Designing a nanobody against a bacterial DUF1573 protein

The site on this bacterial DUF1573 domain-containing protein poses a mixed chemical problem. Its strands expose leucines and valines alongside polar and charged side chains, while its loops present an arginine, a glutamate and a pair of glycines. A binder has to cover nonpolar surface while compensating any polar group it takes out of water.

Target sequence: MRNALIACALIIGLQTGPEMQLVPPKLELHADSAGFAQGRVKVLNRGGEPLQLRKVVPSCKCAAATVLTNPIYPLEVGEILVHINTRDWRDSISTVELEIESNAAPTRYVVTVHRRR

Starting nanobody (VHH): QVQLVETGGGLVQAGGSLRLSCVASGGSISRYDAGWFRQAPGKERDFVAGIDDSGSRTYYQDSVKGRFTISRDNAKNTVYLQMNSLKPEDTAVYYCKAVPIYVSGGKPLDGVWGRGTLVTVSS

Every structure and binding outcome here is computed, and nothing has been measured. Numbering runs sequentially along each chain, with no antibody scheme.

At the start, binder D33 and R57 form salt bridges with target R46 and E19, respectively, and binder Y59 and K97 hydrogen-bond to the target's backbone. The binder's framework residues F37 and F47 rest on target L75 and P74, while V99 and L109 of its CDR3 loop lie against the strands. Each trial is compared with the reference, the best design so far.

Trial 1. If T to Y at position 58 and I to D at position 101 were the only differences from the reference, would binding remain the same? Prediction: No, it would decrease. Binder T58 only grazes target T16, as binder I101 does target L44 and R46. The variant cannot be placed reliably on the target, so there are no new contacts to explain the loss. Neither replacement is kept.

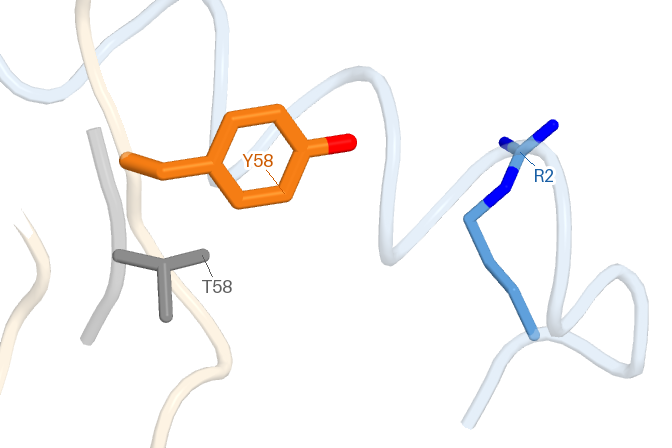
T to Y at position 58, with the old side chain in gray, the new one in orange and target R2 in blue. The close-ups each come from a single predicted structure, whose polar contacts are dashed; the discussion ignores those that don't recur across predictions.

Trial 2. Is Y to V at position 59 likely to strengthen binding? Prediction: No, it is probably neutral. In CDR2, valine still meets target T16, G47 and G48 but gives up tyrosine's packing and backbone hydrogen bond with target R46. The binder shifts and its L109 reaches target K42, which may compensate. The tyrosine stays.

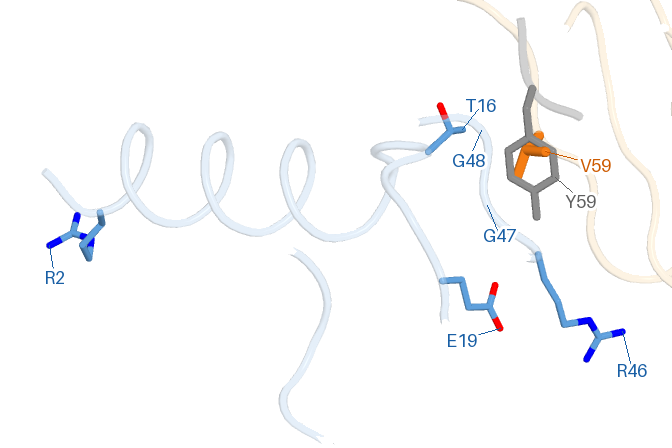
Y to V at position 59, with target T16, E19, R46, G47 and G48.

Trial 3. Imagine a binder that differs from the reference only by T to Y at position 58. How would its affinity compare? Prediction: Roughly unchanged. The tyrosine merely brushes target I11, I12 and T16, while binder L109 picks up target K42. It is not kept, but its harmlessness points to the aspartate at binder position 101 as the likely problem in trial 1.

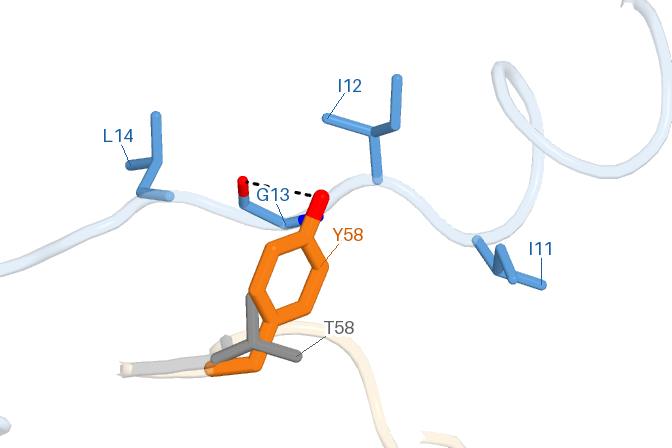
T to Y at position 58, with the old binder overlaid on the new pose beside target I11, I12, G13 and L14.

Trial 4. True or false: L to G at position 109 strengthens binding. Prediction: True, and by a large margin. Leucine sits against target V23, L44 and V77, whereas glycine hardly reaches V77. However, binder I101 now packs against target L44 and binder V103 against target V23. Removing the side chain may let CDR3 settle better, outweighing a new, repulsive approach of binder R57 to target R46. This becomes the reference.

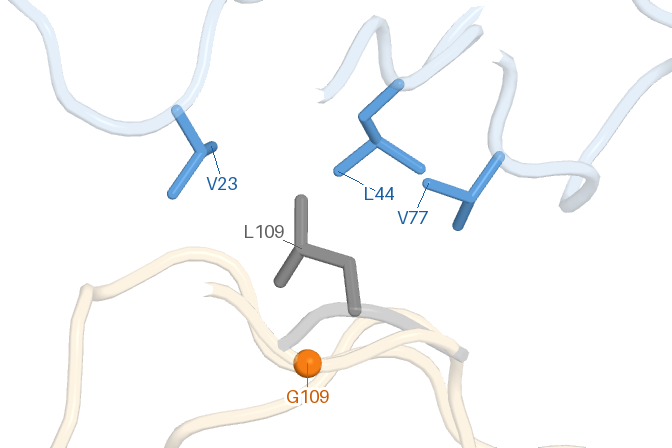
L to G at position 109, with target V23, L44 and V77.

Trial 5. Assume D to Y at position 53, R to K at position 57 and D to N at position 110 are introduced. Does binding drop? Prediction: Yes, sharply. In the reference, these residues form salt bridges with target R46, E19 and K42, respectively. The variant has no dependable pose, plausibly because two acids facing positive charges are gone. It is discarded.

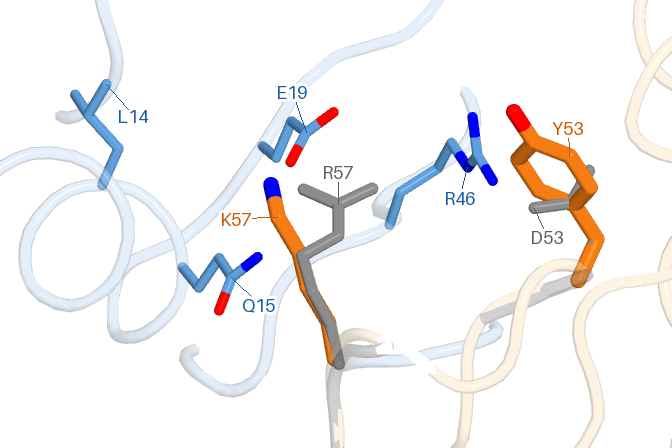
R to K at position 57 and D to Y at position 53, overlaid on the earlier pose with target L14, Q15, E19 and R46.

Trial 6. Do R to K at position 57 and Y to H at position 59 cost any binding? Prediction: No, they gain binding. Lysine keeps the bridge to target E19 and, unlike arginine, avoids the like charge of target R46. Histidine still covers target G47 and G48, and hydrogen-bonds to the backbone of target Q15 and G48 as well as R46. Either could account for the gain, and both are carried forward.

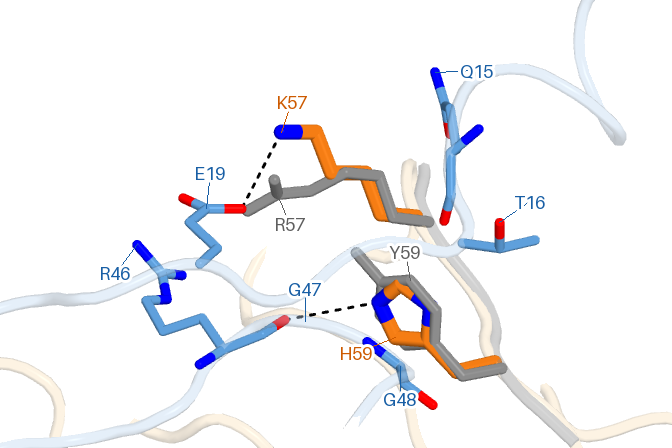
Y to H at position 59 and R to K at position 57, with target Q15, E19, R46, G47 and G48.

Trial 7. If D to S at position 33, D to Y at position 53 and K to W at position 97 were the only differences, would binding remain the same? Prediction: No, it would decrease greatly. The replacements remove both acids paired with target R46 and the lysine bonded to the backbone of target L75. No reliable pose emerges, and the blame cannot be divided. The reference stands.

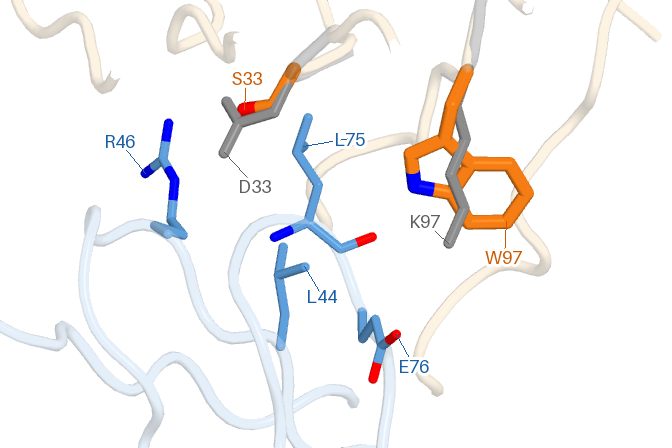
K to W at position 97 and D to S at position 33, overlaid on the earlier pose with target L44, R46, L75 and E76.

Trial 8. Is K to H at position 97 likely to strengthen binding? Prediction: No, it probably weakens it. Histidine preserves the backbone hydrogen bond to target L75 and adds packing there, but binder V103 leaves target P24. The shorter, stiffer side chain may disturb the seating of CDR3. Lysine stays.

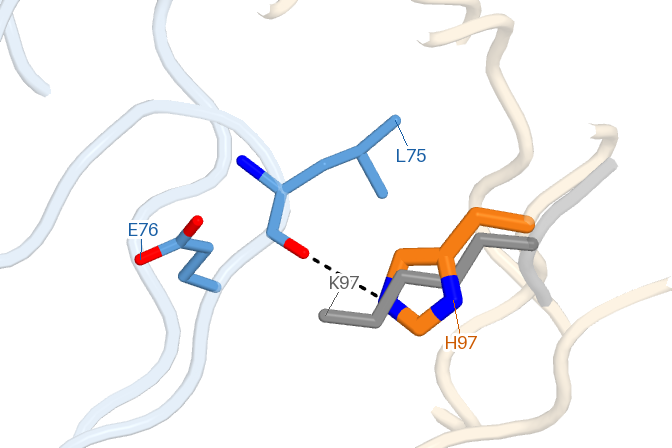
K to H at position 97, with target L75 and E76.

Trial 9. Imagine the reference with P to G at position 100 and P to A at position 108. How would its affinity compare? Prediction: It would be comparable. Binder position 100 skims target L44 either way. Alanine retains proline's contact with target V23 and trades packing against target K42 for a backbone hydrogen bond, while binder V103 loses target V23 and P24. These effects may cancel, and the pair is not adopted.

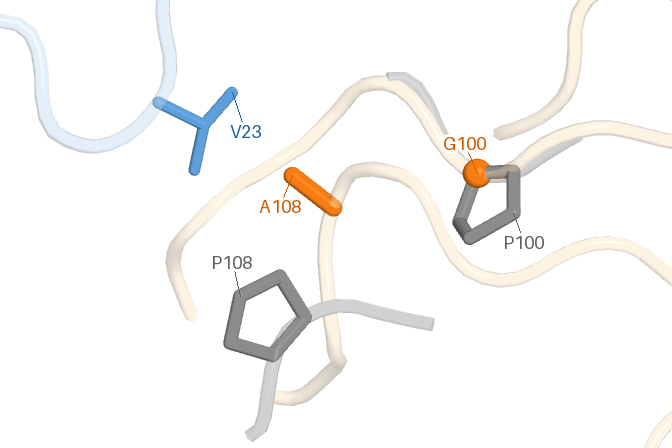
P to A at position 108 and P to G at position 100, with the old binder overlaid on the new pose near target V23.

Trial 10. True or false: P to G at position 100, I to V at position 101 and G to Q at position 111 together strengthen binding. Prediction: True, binding improves. Glutamine reaches target V77 from a position that had no steady contact. Valine keeps the backbone hydrogen bond to target Q21 and the contact with target R46 but releases L44, which binder position 100 still skims. Binder V103 and P108 also shed contacts. The glutamine is a plausible contributor, though it is not tested alone. All three are kept.

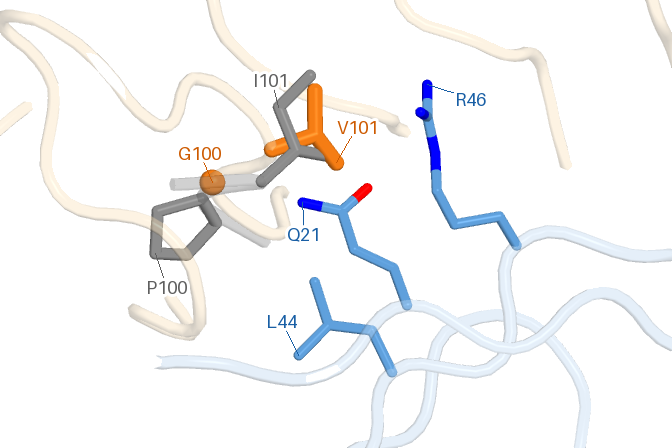
I to V at position 101 and P to G at position 100, with target Q21, L44 and R46.

Trial 11. Assume D to E at position 53, S to G at position 104 and P to A at position 108 are introduced. Does binding drop? Prediction: No, it rises. Before and after, binder position 53 bridges to target R46, position 108 rests on target V23, and position 104 has no lasting contact. The contacts do not explain the gain, though a longer acid or a more flexible CDR3 might. This becomes the reference.

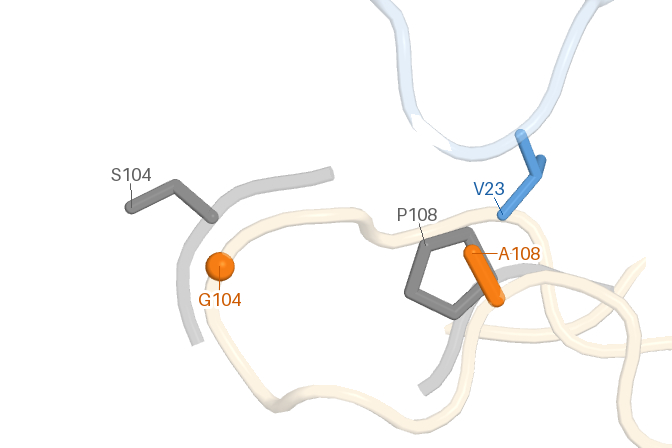
P to A at position 108 and S to G at position 104, with target V23.

Trial 12. Do D to E at position 33, A to I at position 34 and G to Y at position 109 cost any binding? Prediction: Yes, a great deal. In CDR1, glutamate keeps the bridge to target R46 and adds packing, while position 34 remains marginal. Tyrosine lies against target K42 and V77. Yet binder V99 loses target L75, and binder V101 loses target Q21 and R46 while gaining V23. Bulk at position 109 may displace CDR3, consistent with trial 4. None is kept.

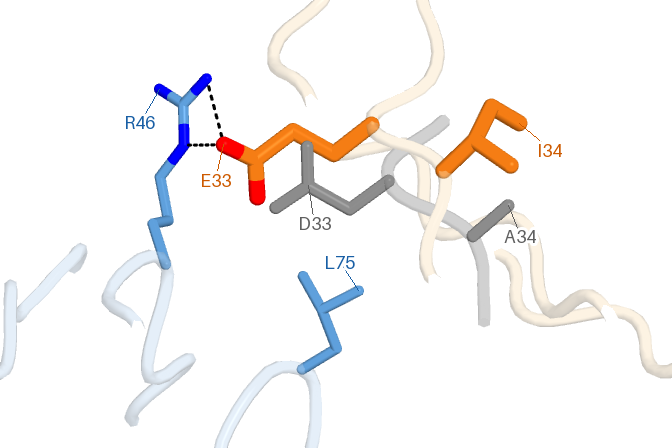
D to E at position 33 and A to I at position 34, with target R46 and L75.

Trial 13. If V to F at position 101 were the only difference, would binding remain the same? Prediction: No, it would decrease. Phenylalanine contacts target Q21 and R46 as valine does, but binder H59 loses its hydrogen bond to the backbone of target R46. The ring may crowd that part of the site. Valine stays.

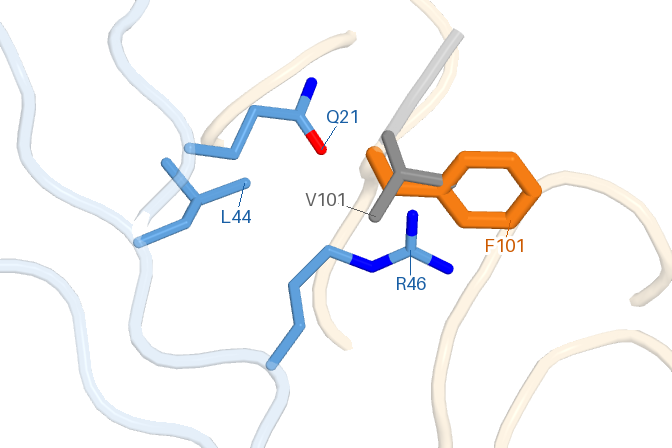
V to F at position 101, with target Q21, L44 and R46.

Trial 14. Are D to L at position 33 and H to F at position 59 likely to strengthen binding? Prediction: No, they probably weaken it. Leucine packs against target L44, R46 and L75, and phenylalanine against target R46, G47 and G48. The extra packing apparently cannot repay the loss of aspartate's salt bridge and histidine's hydrogen bonds. Both replacements are dropped.

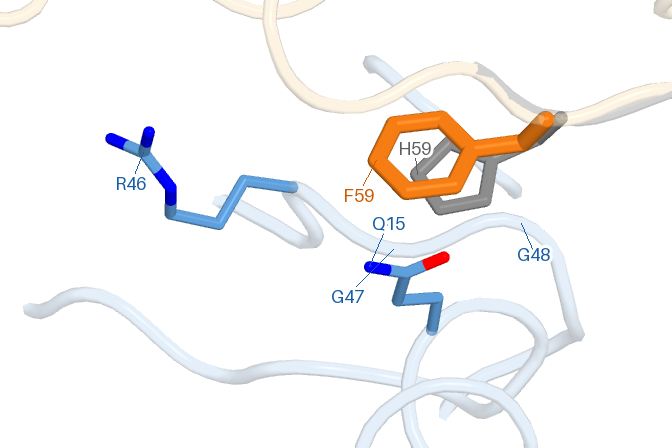
H to F at position 59, with target Q15, R46, G47 and G48.

Trial 15. Imagine a binder that differs only by T to R at position 58. How would its affinity compare? Prediction: Roughly unchanged. Both side chains only graze target Q15, so the added charge seems to find no partner. The reference stands.

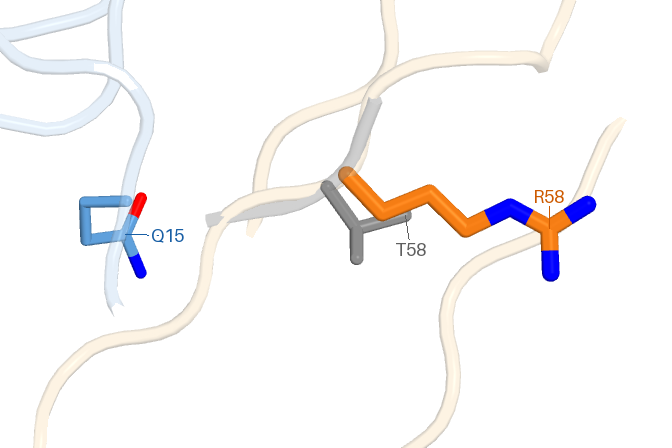
T to R at position 58, with target Q15.

Trial 16. True or false: S to W at position 56 strengthens binding. Prediction: False, binding is essentially unchanged. Neither residue at this CDR2 position makes steady contact, and a new contact between binder F47 and target L75 brings no evident benefit. Serine stays.

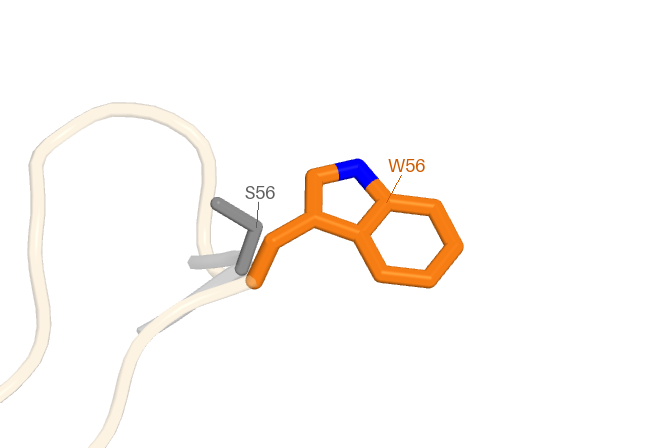
S to W at position 56, with no target residue near enough to be drawn.

Trial 17. Assume E to D at position 53 and G to Q at position 109 are introduced. Does binding drop? Prediction: Yes, steeply. Aspartate still bridges to target R46. Glutamine presses against target V23 and K42, while binder V101, V103 and A108 lose their holds on target Q21, P25 and V23, respectively. A side chain at position 109 again appears to unseat CDR3, although the shorter acid may contribute. Neither is kept.

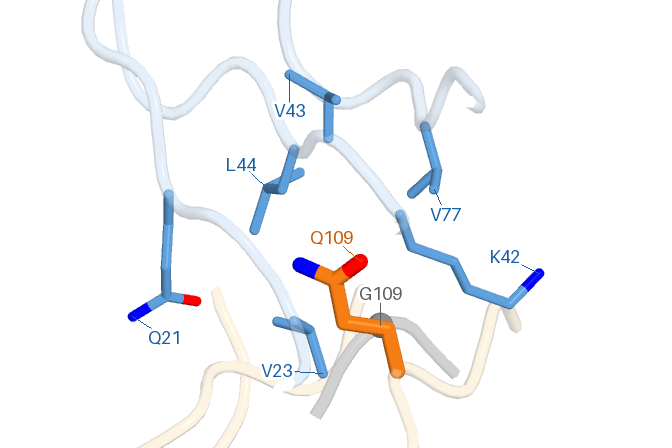
G to Q at position 109, with target Q21, V23, K42, L44 and V77.

Trial 18. Do T to A at position 58 and A to V at position 108 cost any binding? Prediction: Yes, binding weakens. Binder position 58 loses its faint contact with target Q15, and position 108 still rests on target V23. The contacts give no clear cause. Since position 58 tolerates other replacements, valine may be too bulky at position 108. The reference stands.

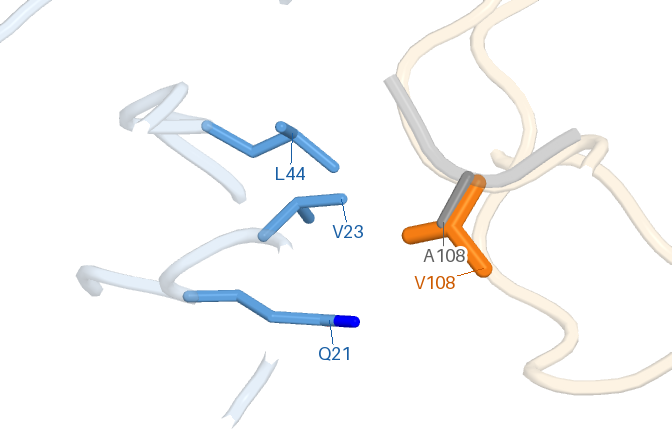
A to V at position 108, with target Q21, V23 and L44.

The best design is the one from trial 11, predicted to bind far better than the start. It carries the new residues E53, K57, H59, G100, V101, G104, A108, G109 and Q111.

Final sequence: QVQLVETGGGLVQAGGSLRLSCVASGGSISRYDAGWFRQAPGKERDFVAGIDESGSKTHYQDSVKGRFTISRDNAKNTVYLQMNSLKPEDTAVYYCKAVGVYVGGGKAGDQVWGRGTLVTVSS

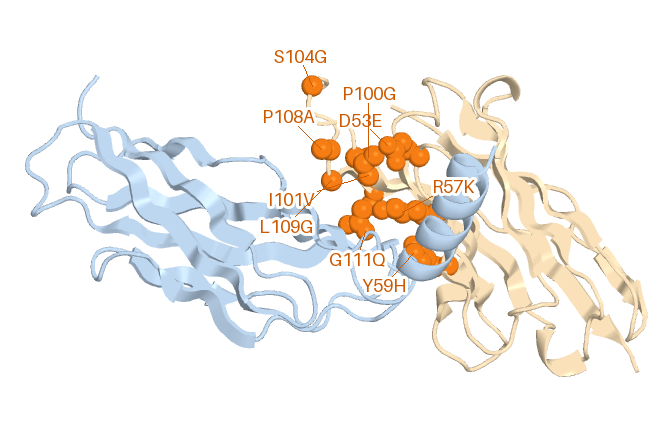
The whole final complex, with the target in pale blue, the binder in pale orange and the side chains that differ from the start as orange spheres.

Against the target's loops, the predictions favor polar partners: acids at binder positions 33 and 53 for target R46, lysine at 57 for target E19, and histidine at 59 for the backbone of target R46 and G48. Most of these preferences come from combined replacements, so their individual weights are uncertain.

Along the strands, the predictions favor hydrophobic cover and a closely fitting CDR3. Binder F37, F47 and V99 cover target P74, L75 and L44, and binder K97 bonds to the backbone of target L75. A modest nonpolar residue at binder position 101 meets target Q21 and R46, while binder A108 and Q111 meet target V23 and V77. The clearest single preference is glycine at binder position 109.

The predictions argue against removing the acids around target R46, trading polar bonds for nonpolar packing, and adding bulk at binder position 109. They also disfavor histidine at 97 and phenylalanine, and probably aspartate, at 101. Larger side chains at 56 and 58 bring no predicted gain. On this target, a new contact seems worthwhile only if the rest of the binder can keep its fit.